The target was a polyketide cyclase from unclassified Bacillota: MKYICESWIDCDRDTVIKLYTDFSLYSRWQPNFASVERFAGEDFQPGFHGVLNFHGDNKVRMEMFVEENHLPDHISCVYQVADVWNRCIDNFEEVDGRTHWLMDVEFRFKEDMTVHGELFQQATQKGMDMFRDFVMESLESPR

The starting binder was a nanobody (VHH): DVQLVESGGGLVQPGGSLRLSCAASESISSSFLMAWYRQGPGEQRELVAVIFLVGITFYADSVKGRFTISRDNAKNMVYLLMSNLRPEDTAVYYCNRIPNGPWGQGTQVTVSS

A model of the two together, with the target as the first chain:
């Protein structure tokens, strides 16, 4: 399953990327984010292997791997949870002081999920909207 | 395969509330998508609400703002809180693990004066 999602963020690219690549900020925009466990490599650099822990009503352990880092242009990360494999390639372009964020998404499932493709695309867009809103809030009143 | 048992249905007046429960026979901690569906008289089964493992939710337009899906993986439970119920919400409600979870017997919700 593959699709593209986009977002425009009224912020310069360098600031967007700085906020996006900082695990200490994840609890401010990712619902239920609790912690990162680091097993190998440096944060957001190729060879990184860690686990993102989410502690809402459920405890979720999501493995994260960084395949490539060509920031500020793009970064490729792989996530694994249950029998789901997900690669996100984040592309960033600065246009007139704003950031165009394009996410190239691939999911691989043990079972065929293609009839639910719109649902996954909407879920990805909702996650991107949460990050955008976090960026805008951070610019107004970081405290 | 997981077995799913729905409960909490019943007869309710328009504007009323119900909470549906779904008990899973196995851990749902690794179930990426859990959902509620409903099937009205003479209708096809339709998606009502979805909850992703990481807590992201989606709702059919007909129930947005009135229904809330939640999951408690520690208890192997999925819930549907229904408020401001309307006669058109009358259906058998089914819990399911997407994509290939089995169907249970469902729980009947009837909204009638």
């Amino acid at each position: 399953m593959k699709y593209i999602c986009e977002s425009w963020i009224d912020c310069d690219r360098d600031t967007v990327i700085k906020l996006y690549t900082d695990f200490s900020l994840y609890s401010r925009w990712q619902p239920n984010f609790a912690s990162v466990e680091r097993f190998a490599g440096e944060d957001f650099q190729p060879g990184f292997h860690g686990v993102l822990n989410f502690h809402g009503d459920n405890k979720v352990r999501m493995e994260m791997f960084v395949e490539e880092n060509h920031l500020p242009d793009h970064i490729s990360c792989v996530y694994q949870v249950a029998d789901v494999w997900n690669r996100c390639i984040d592309n960033f372009e600065e246009v007139d002081g704003r950031t165009h964020w394009l996410m190239d998404v691939e999911f691989r499932f043990k079972e065929d999920m293609t009839v639910h493709g719109e649902l996954f695309q909407q879920a990805t867009q909702k996650g991107m909207d949460m990050f955008r809103d976090f960026v805008m809030e951070s610019l107004e009143s970081p405290r | 395969d997981v077995q799913l048992v729905e409960s909490g249905g019943g007869l309710v007046q328009p504007g009323g509330s119900l909470r549906l429960s779904c008990a899973a026979s196995e851990s749902i901690s690794s179930s990426f998508l859990m959902a509620w569906y409903r099937q009205g008289p003479g209708e096809q089964r339709e998606l009502v609400a979805v909850i992703f493992l990481v807590g992201i939710t989606f709702y059919a337009d007909s129930v947005k703002g009135r229904f809330t899906i939640s999951r408690d993986n520690a208890k192997n439970m999925v819930y549907l809180l229904m408020s401001n119920l309307r006669p058109e919400d009358t259906a058998v409600y089914y819990c399911n693990r997407i994509p290939n979870g089995p169907w249970g017997q469902g729980t009947q919700v009837t909204v009638s004066s």

All structures and binding outcomes here were computational predictions, and none was measured. Residues are numbered sequentially along each chain, not by an antibody scheme.

The nanobody sat on a largely hydrophobic surface. Its CDR2 residues V50, F52, I56 and F58 lay along the target helix carrying L119, F120, Q122, A123 and K126. Binder F32 and L53 reached the target's strand valines, while binder L33, I98 and P99 met the loop around target M113.

## Mutant 1: F32T, L33F, L53F

With F32T, L33F and L53F, predicted binding was far weaker than at the start. Binder F32 had rested against target V81, V84 and F120, whereas the small, polar threonine found no steady partner. Binder F33 kept target F120 but lost M113, and binder position 53 shifted from target V60 to M62. Losing the ring at 32 plausibly contributed, although no replacement was isolated.

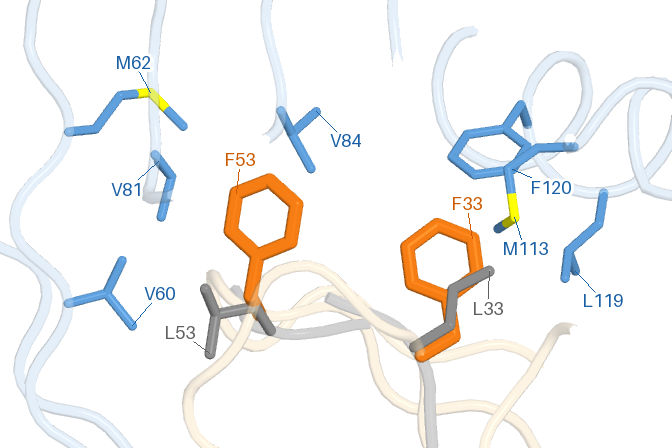
Binder L53F and L33F near target V60, M62, M113 and F120, with old side chains gray, new ones orange and target residues blue. Throughout, dashed lines are the polar contacts of just the one model drawn; the text counts only contacts that most of the models share.

## Mutant 2: S29T, F32Y

S29T with F32Y scored about level with the start, which remained the current lead. Binder Y32 kept target V84 and F120 and exchanged V81 for F107, while binder T29 only brushed the target. This patch apparently accepted either aromatic ring.

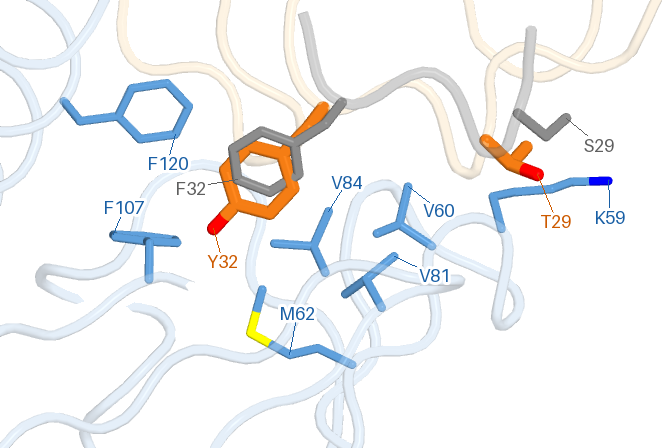
Binder F32Y and S29T with target V60, V84, F107 and F120.

## Mutant 3: F52M, F58V, P99H

F52M, F58V and P99H together were expected to reduce affinity greatly. Binder M52 retained target A123 but lost L119 and F120, binder V58 fell short of target K126, and binder H99 lost target E111. The phenylalanines probably covered the helix better than a flexible or short side chain could.

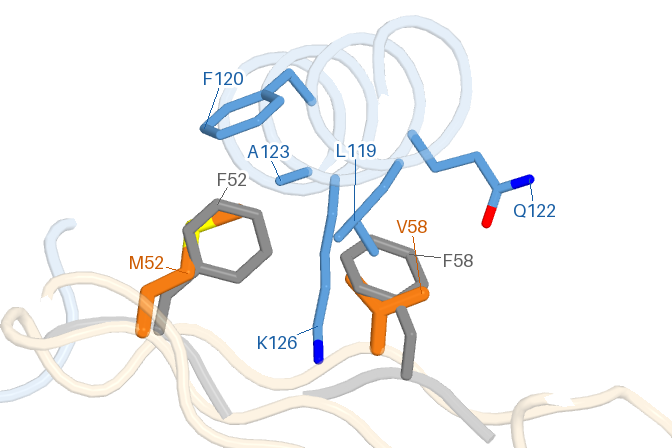
Binder F58V and F52M against target L119, F120, A123 and K126.

## Mutant 4: L53E, I98Y

The L53E, I98Y mutant scored far below the current lead. Binder L53 had contacted target V60, and binder I98 target M113 and H116. A charge beside valine or a bulky ring against the loop might be costly, but the mutant could not be placed reliably, so the cause stayed open.

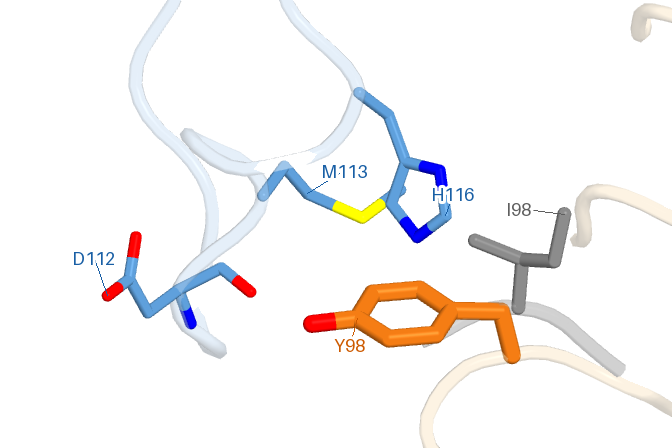
Binder I98Y, laid onto the earlier design's pose, beside target D112, M113 and H116.

## Mutant 5: S29T, V54L

Carrying S29T and V54L, the nanobody was predicted to bind more tightly and became the current lead. Binder V54 had only grazed the surface. The longer leucine nestled against target F54 and M62, with a backbone hydrogen bond to target N32. Binder T29 made only glancing contact, so better hydrophobic reach at 54 seemed the likelier explanation, though it was not tested alone.

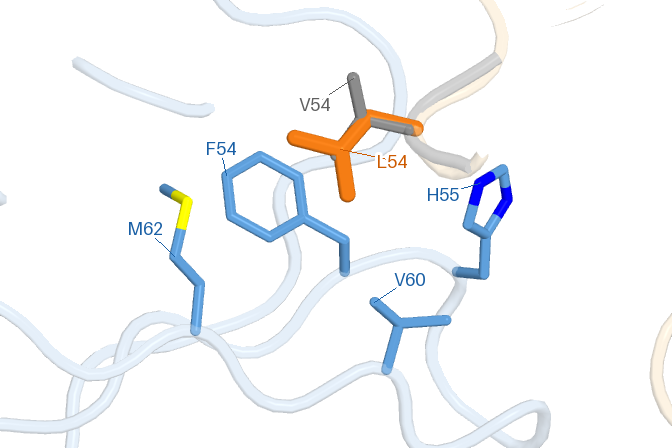
Binder V54L beside target F54, H55, V60 and M62.

## Mutant 6: S31W, F32Y

S31W plus F32Y was superior by the score, and both replacements were kept. Binder Y32 held target V81 and V84 and traded F120 for F107. Binder position 31 had no steady contact before or after. Since F32Y had also appeared in the neutral mutant 2, the contacts did not clearly explain the gain.

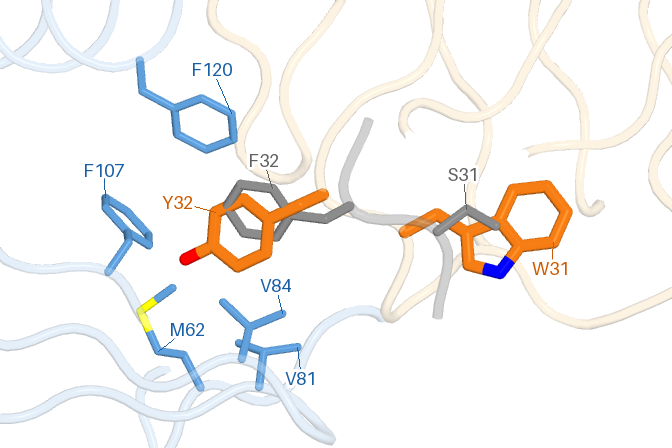
Binder F32Y and S31W with target V81, V84, F107 and F120.

## Mutant 7: S30T, V50T

S30T and V50T left predicted binding essentially unchanged and were not kept. Light touches became firmer packing for binder T30, on target V81 and A82, and for binder T50, on target L119. Binder N100 also gained a hydrogen bond to target E111, yet these additions brought no evident benefit.

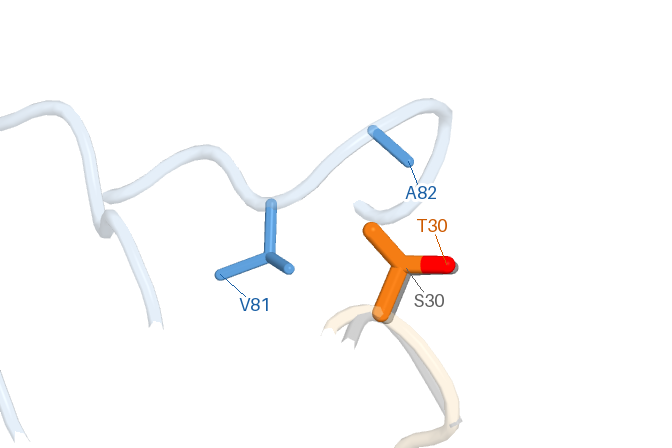
Binder S30T next to target V81 and A82.

## Mutant 8: Y32V, L54I, P99L

Combining Y32V, L54I and P99L made predicted binding much weaker. Binder V32 lost target V81 and F107, though it picked up F120, and binder L99 lost target E111 and M113. Binder I54 gave up leucine's packing and hydrogen bond, skimming the surface as valine had. This suggested that branching near the backbone suited position 54 poorly.

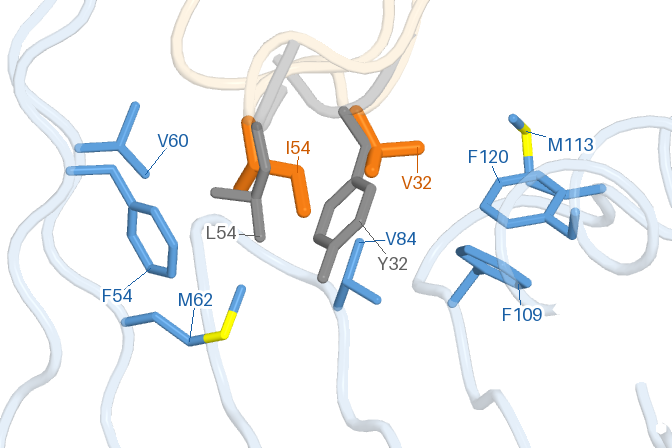
Binder Y32V and L54I with target F54, M62, V84 and F120.

## Mutant 9: L33I, I56S, I98N

L33I, I56S and I98N were expected to enhance affinity, and all entered the current lead. Binder I33 added target H116 and L119 to its contact with F120, while binder S56 loosened from target A123 and K126. Binder N98 left target H116 for M113 and a hydrogen bond to E111, and neighbouring binder R97 formed a salt bridge with that glutamate. Polar pairing and broader packing at 33 may have outweighed the contact lost at 56.

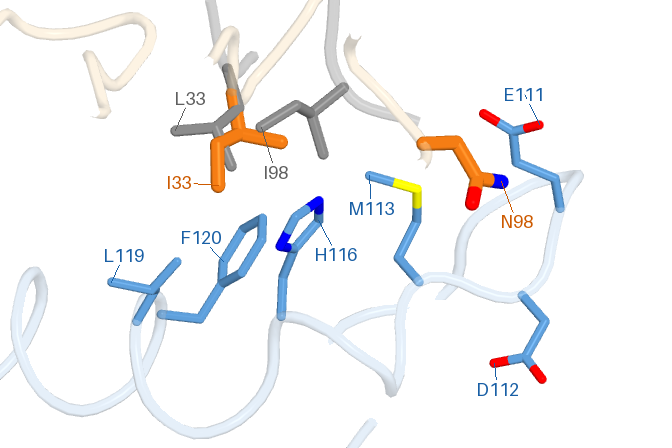
Binder I98N and L33I among target E111, M113, H116, L119 and F120.

## Mutant 10: F58S, R97Q, P99H

The mutant bearing F58S, R97Q and P99H was far inferior by the score. Binder F58 had spanned target L119, Q122, A123 and K126, but serine hardly reached the helix. Neutral binder Q97 lost the salt bridge to target E111, and binder H99 kept target V115 but not H116. Any of these losses could have mattered.

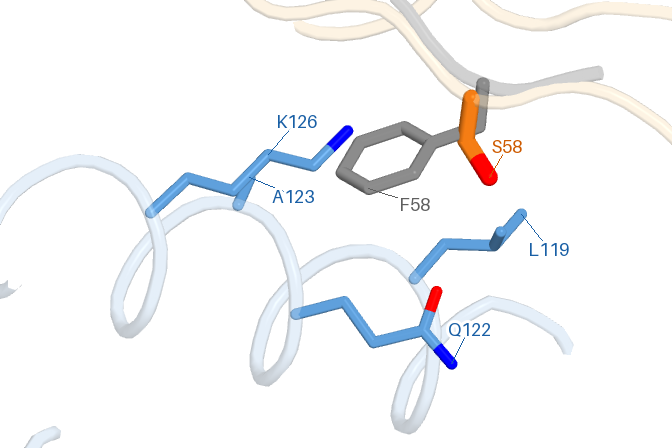
Binder F58S facing target L119, Q122, A123 and K126.

## Mutant 11: F52Y, F58I

F52Y with F58I scored below the current lead. Binder Y52 made a hydrogen bond to the backbone of target L119 but lost F120, and binder I58 retained only target Q122 and K126. The new bond apparently did not repay the reduced hydrophobic coverage.

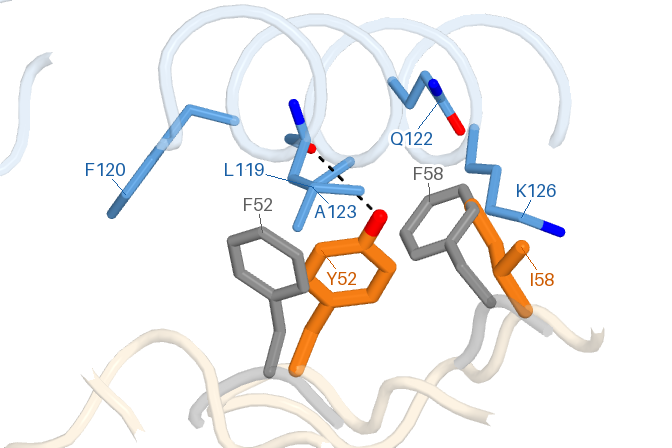
Binder F52Y and F58I along target L119, F120, Q122, A123 and K126.

## Mutant 12: I33Y, F52L, G55W

After I33Y, F52L and G55W, the nanobody was predicted to bind much more weakly. Binder Y33 left target L119 and F120 for M113 and a hydrogen bond to H116, and binder L52 held only target F120. Binder W55 gained target G56, N58 and V60, but backbone hydrogen bonds to target N32 and K126 disappeared. The added bulk may have unsettled the fit on the helix.

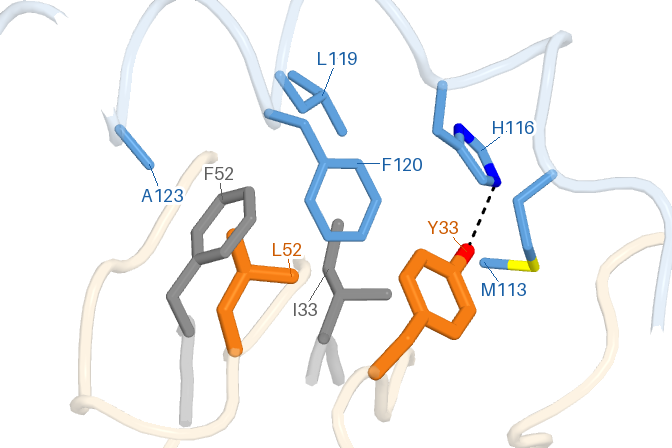
Binder I33Y and F52L with target M113, H116, L119 and F120.

## Mutant 13: G55K, P99D

G55K and P99D were expected to reduce affinity sharply. Binder K55 gained a salt bridge with target D57, but binder D99 lost target H116, and binder N98 lost target M113. As in mutant 12, binder L54 lost its hydrogen bond to target N32, hinting that glycine at 55 permitted a useful backbone shape.

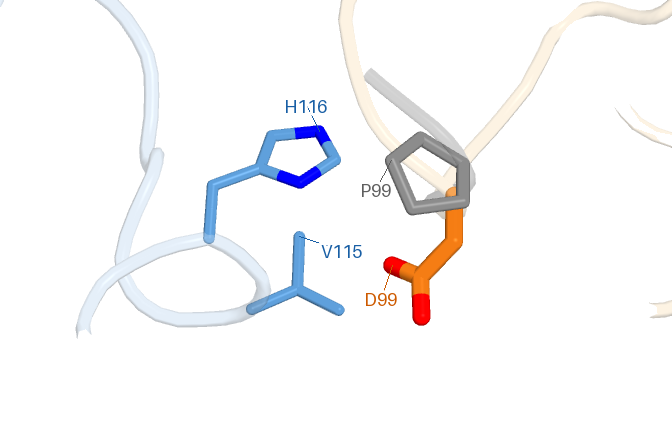
Binder P99D beside target V115 and H116.

## Mutant 14: L54M, S56T

Predicted binding was stronger with L54M and S56T, making this mutant the current lead. Binder M54 kept target F54, exchanged M62 for V60 and lost the bond to N32, which was evidently dispensable. Binder T56, a methyl group larger than serine, settled on target A123. Binder framework residues R71 and N73 gained backbone hydrogen bonds to target N58, so the benefit may have come from a wider adjustment.

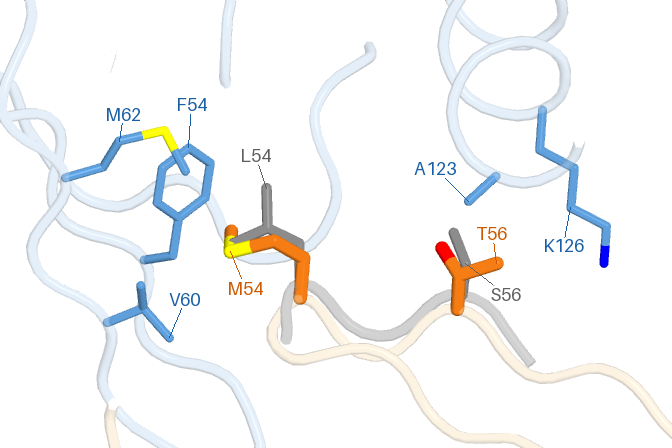
Binder L54M and S56T with target F54, V60, M62 and A123.

## Mutant 15: W31S, L53S, M54T

W31S, L53S and M54T together scored far below the current lead. Binder L53 had covered target V60 and V81, and binder M54 target F54 and V60, while binder W31 had no steady partner. No reliable pose emerged, so poor coverage of the hydrophobic strands by small polar groups remained only a likely explanation.

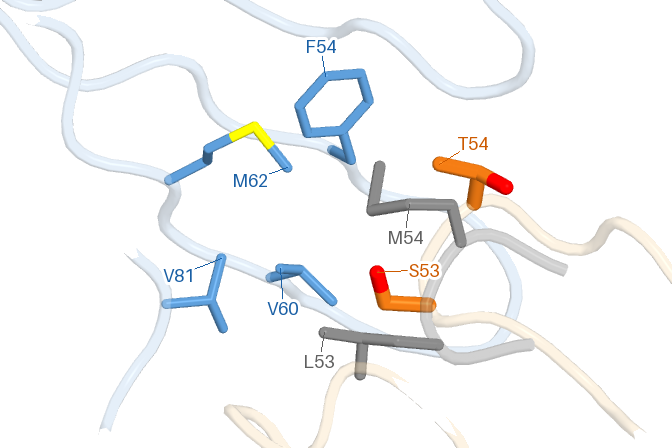
Binder M54T and L53S with target F54, V60, M62 and V81.

## Mutant 16: F52I, N98S

F52I with N98S gave far weaker predicted binding. Binder I52 lost target L119 and F120 and scarcely reached A123. Binder S98 bonded to target H116 in place of asparagine's hydrogen bonds to E111 and the D112 backbone. Binder Y32 and I33 also shed contacts, suggesting that the disturbance spread to CDR1.

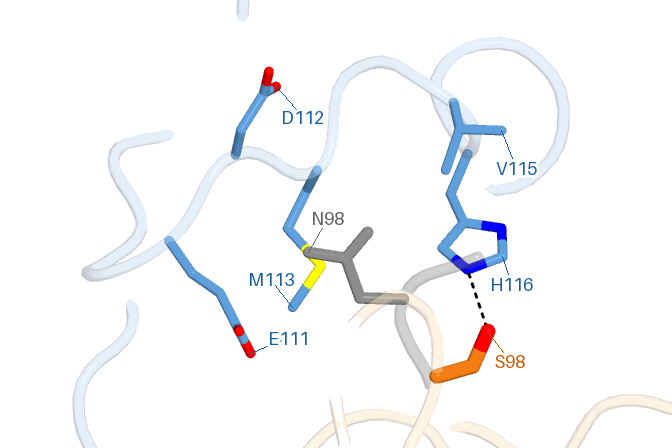
Binder N98S among target E111, D112, M113 and H116.

## The final design

Mutant 14 was the best design overall: DVQLVESGGGLVQPGGSLRLSCAASESITSWYIMAWYRQGPGEQRELVAVIFLMGTTFYADSVKGRFTISRDNAKNMVYLLMSNLRPEDTAVYYCNRNPNGPWGQGTQVTVSS

It carried S29T, S31W, F32Y, L33I, V54M, I56T and I98N relative to the start. It scored far above that design, with a confidently predicted interface.

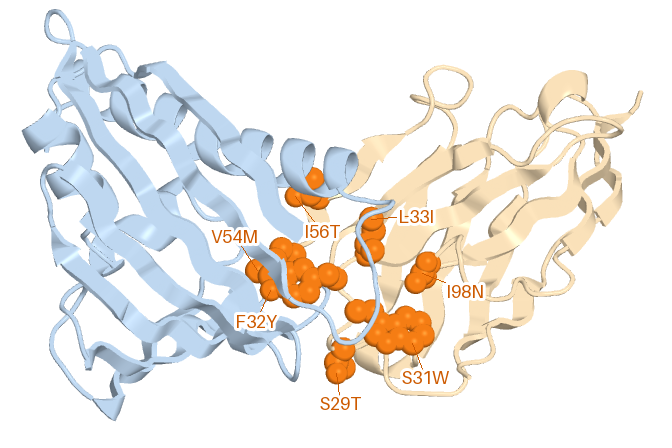
The whole final complex, with the target pale blue, the binder pale orange and side chains that differ from the start as orange spheres.

The predictions favored broad hydrophobic coverage of the target helix, with phenylalanines at binder 52 and 58, supported by I33 and T56. Against the target strands, they favored an aromatic ring at binder 32, leucine at 53, and methionine or leucine at 54. At the target loop bearing E111 and D112, they favored polar partners in binder R97 and N98, with P99 alongside.

Because replacements came in groups, these preferences remained inferences. The predictions argued against shrinking the binder's rings at 32, 52 and 58, putting polar side chains at 53 and 54, removing the charge at 97, or replacing G55 or P99. New hydrogen bonds or salt bridges generally did not rescue a mutant that had lost established packing.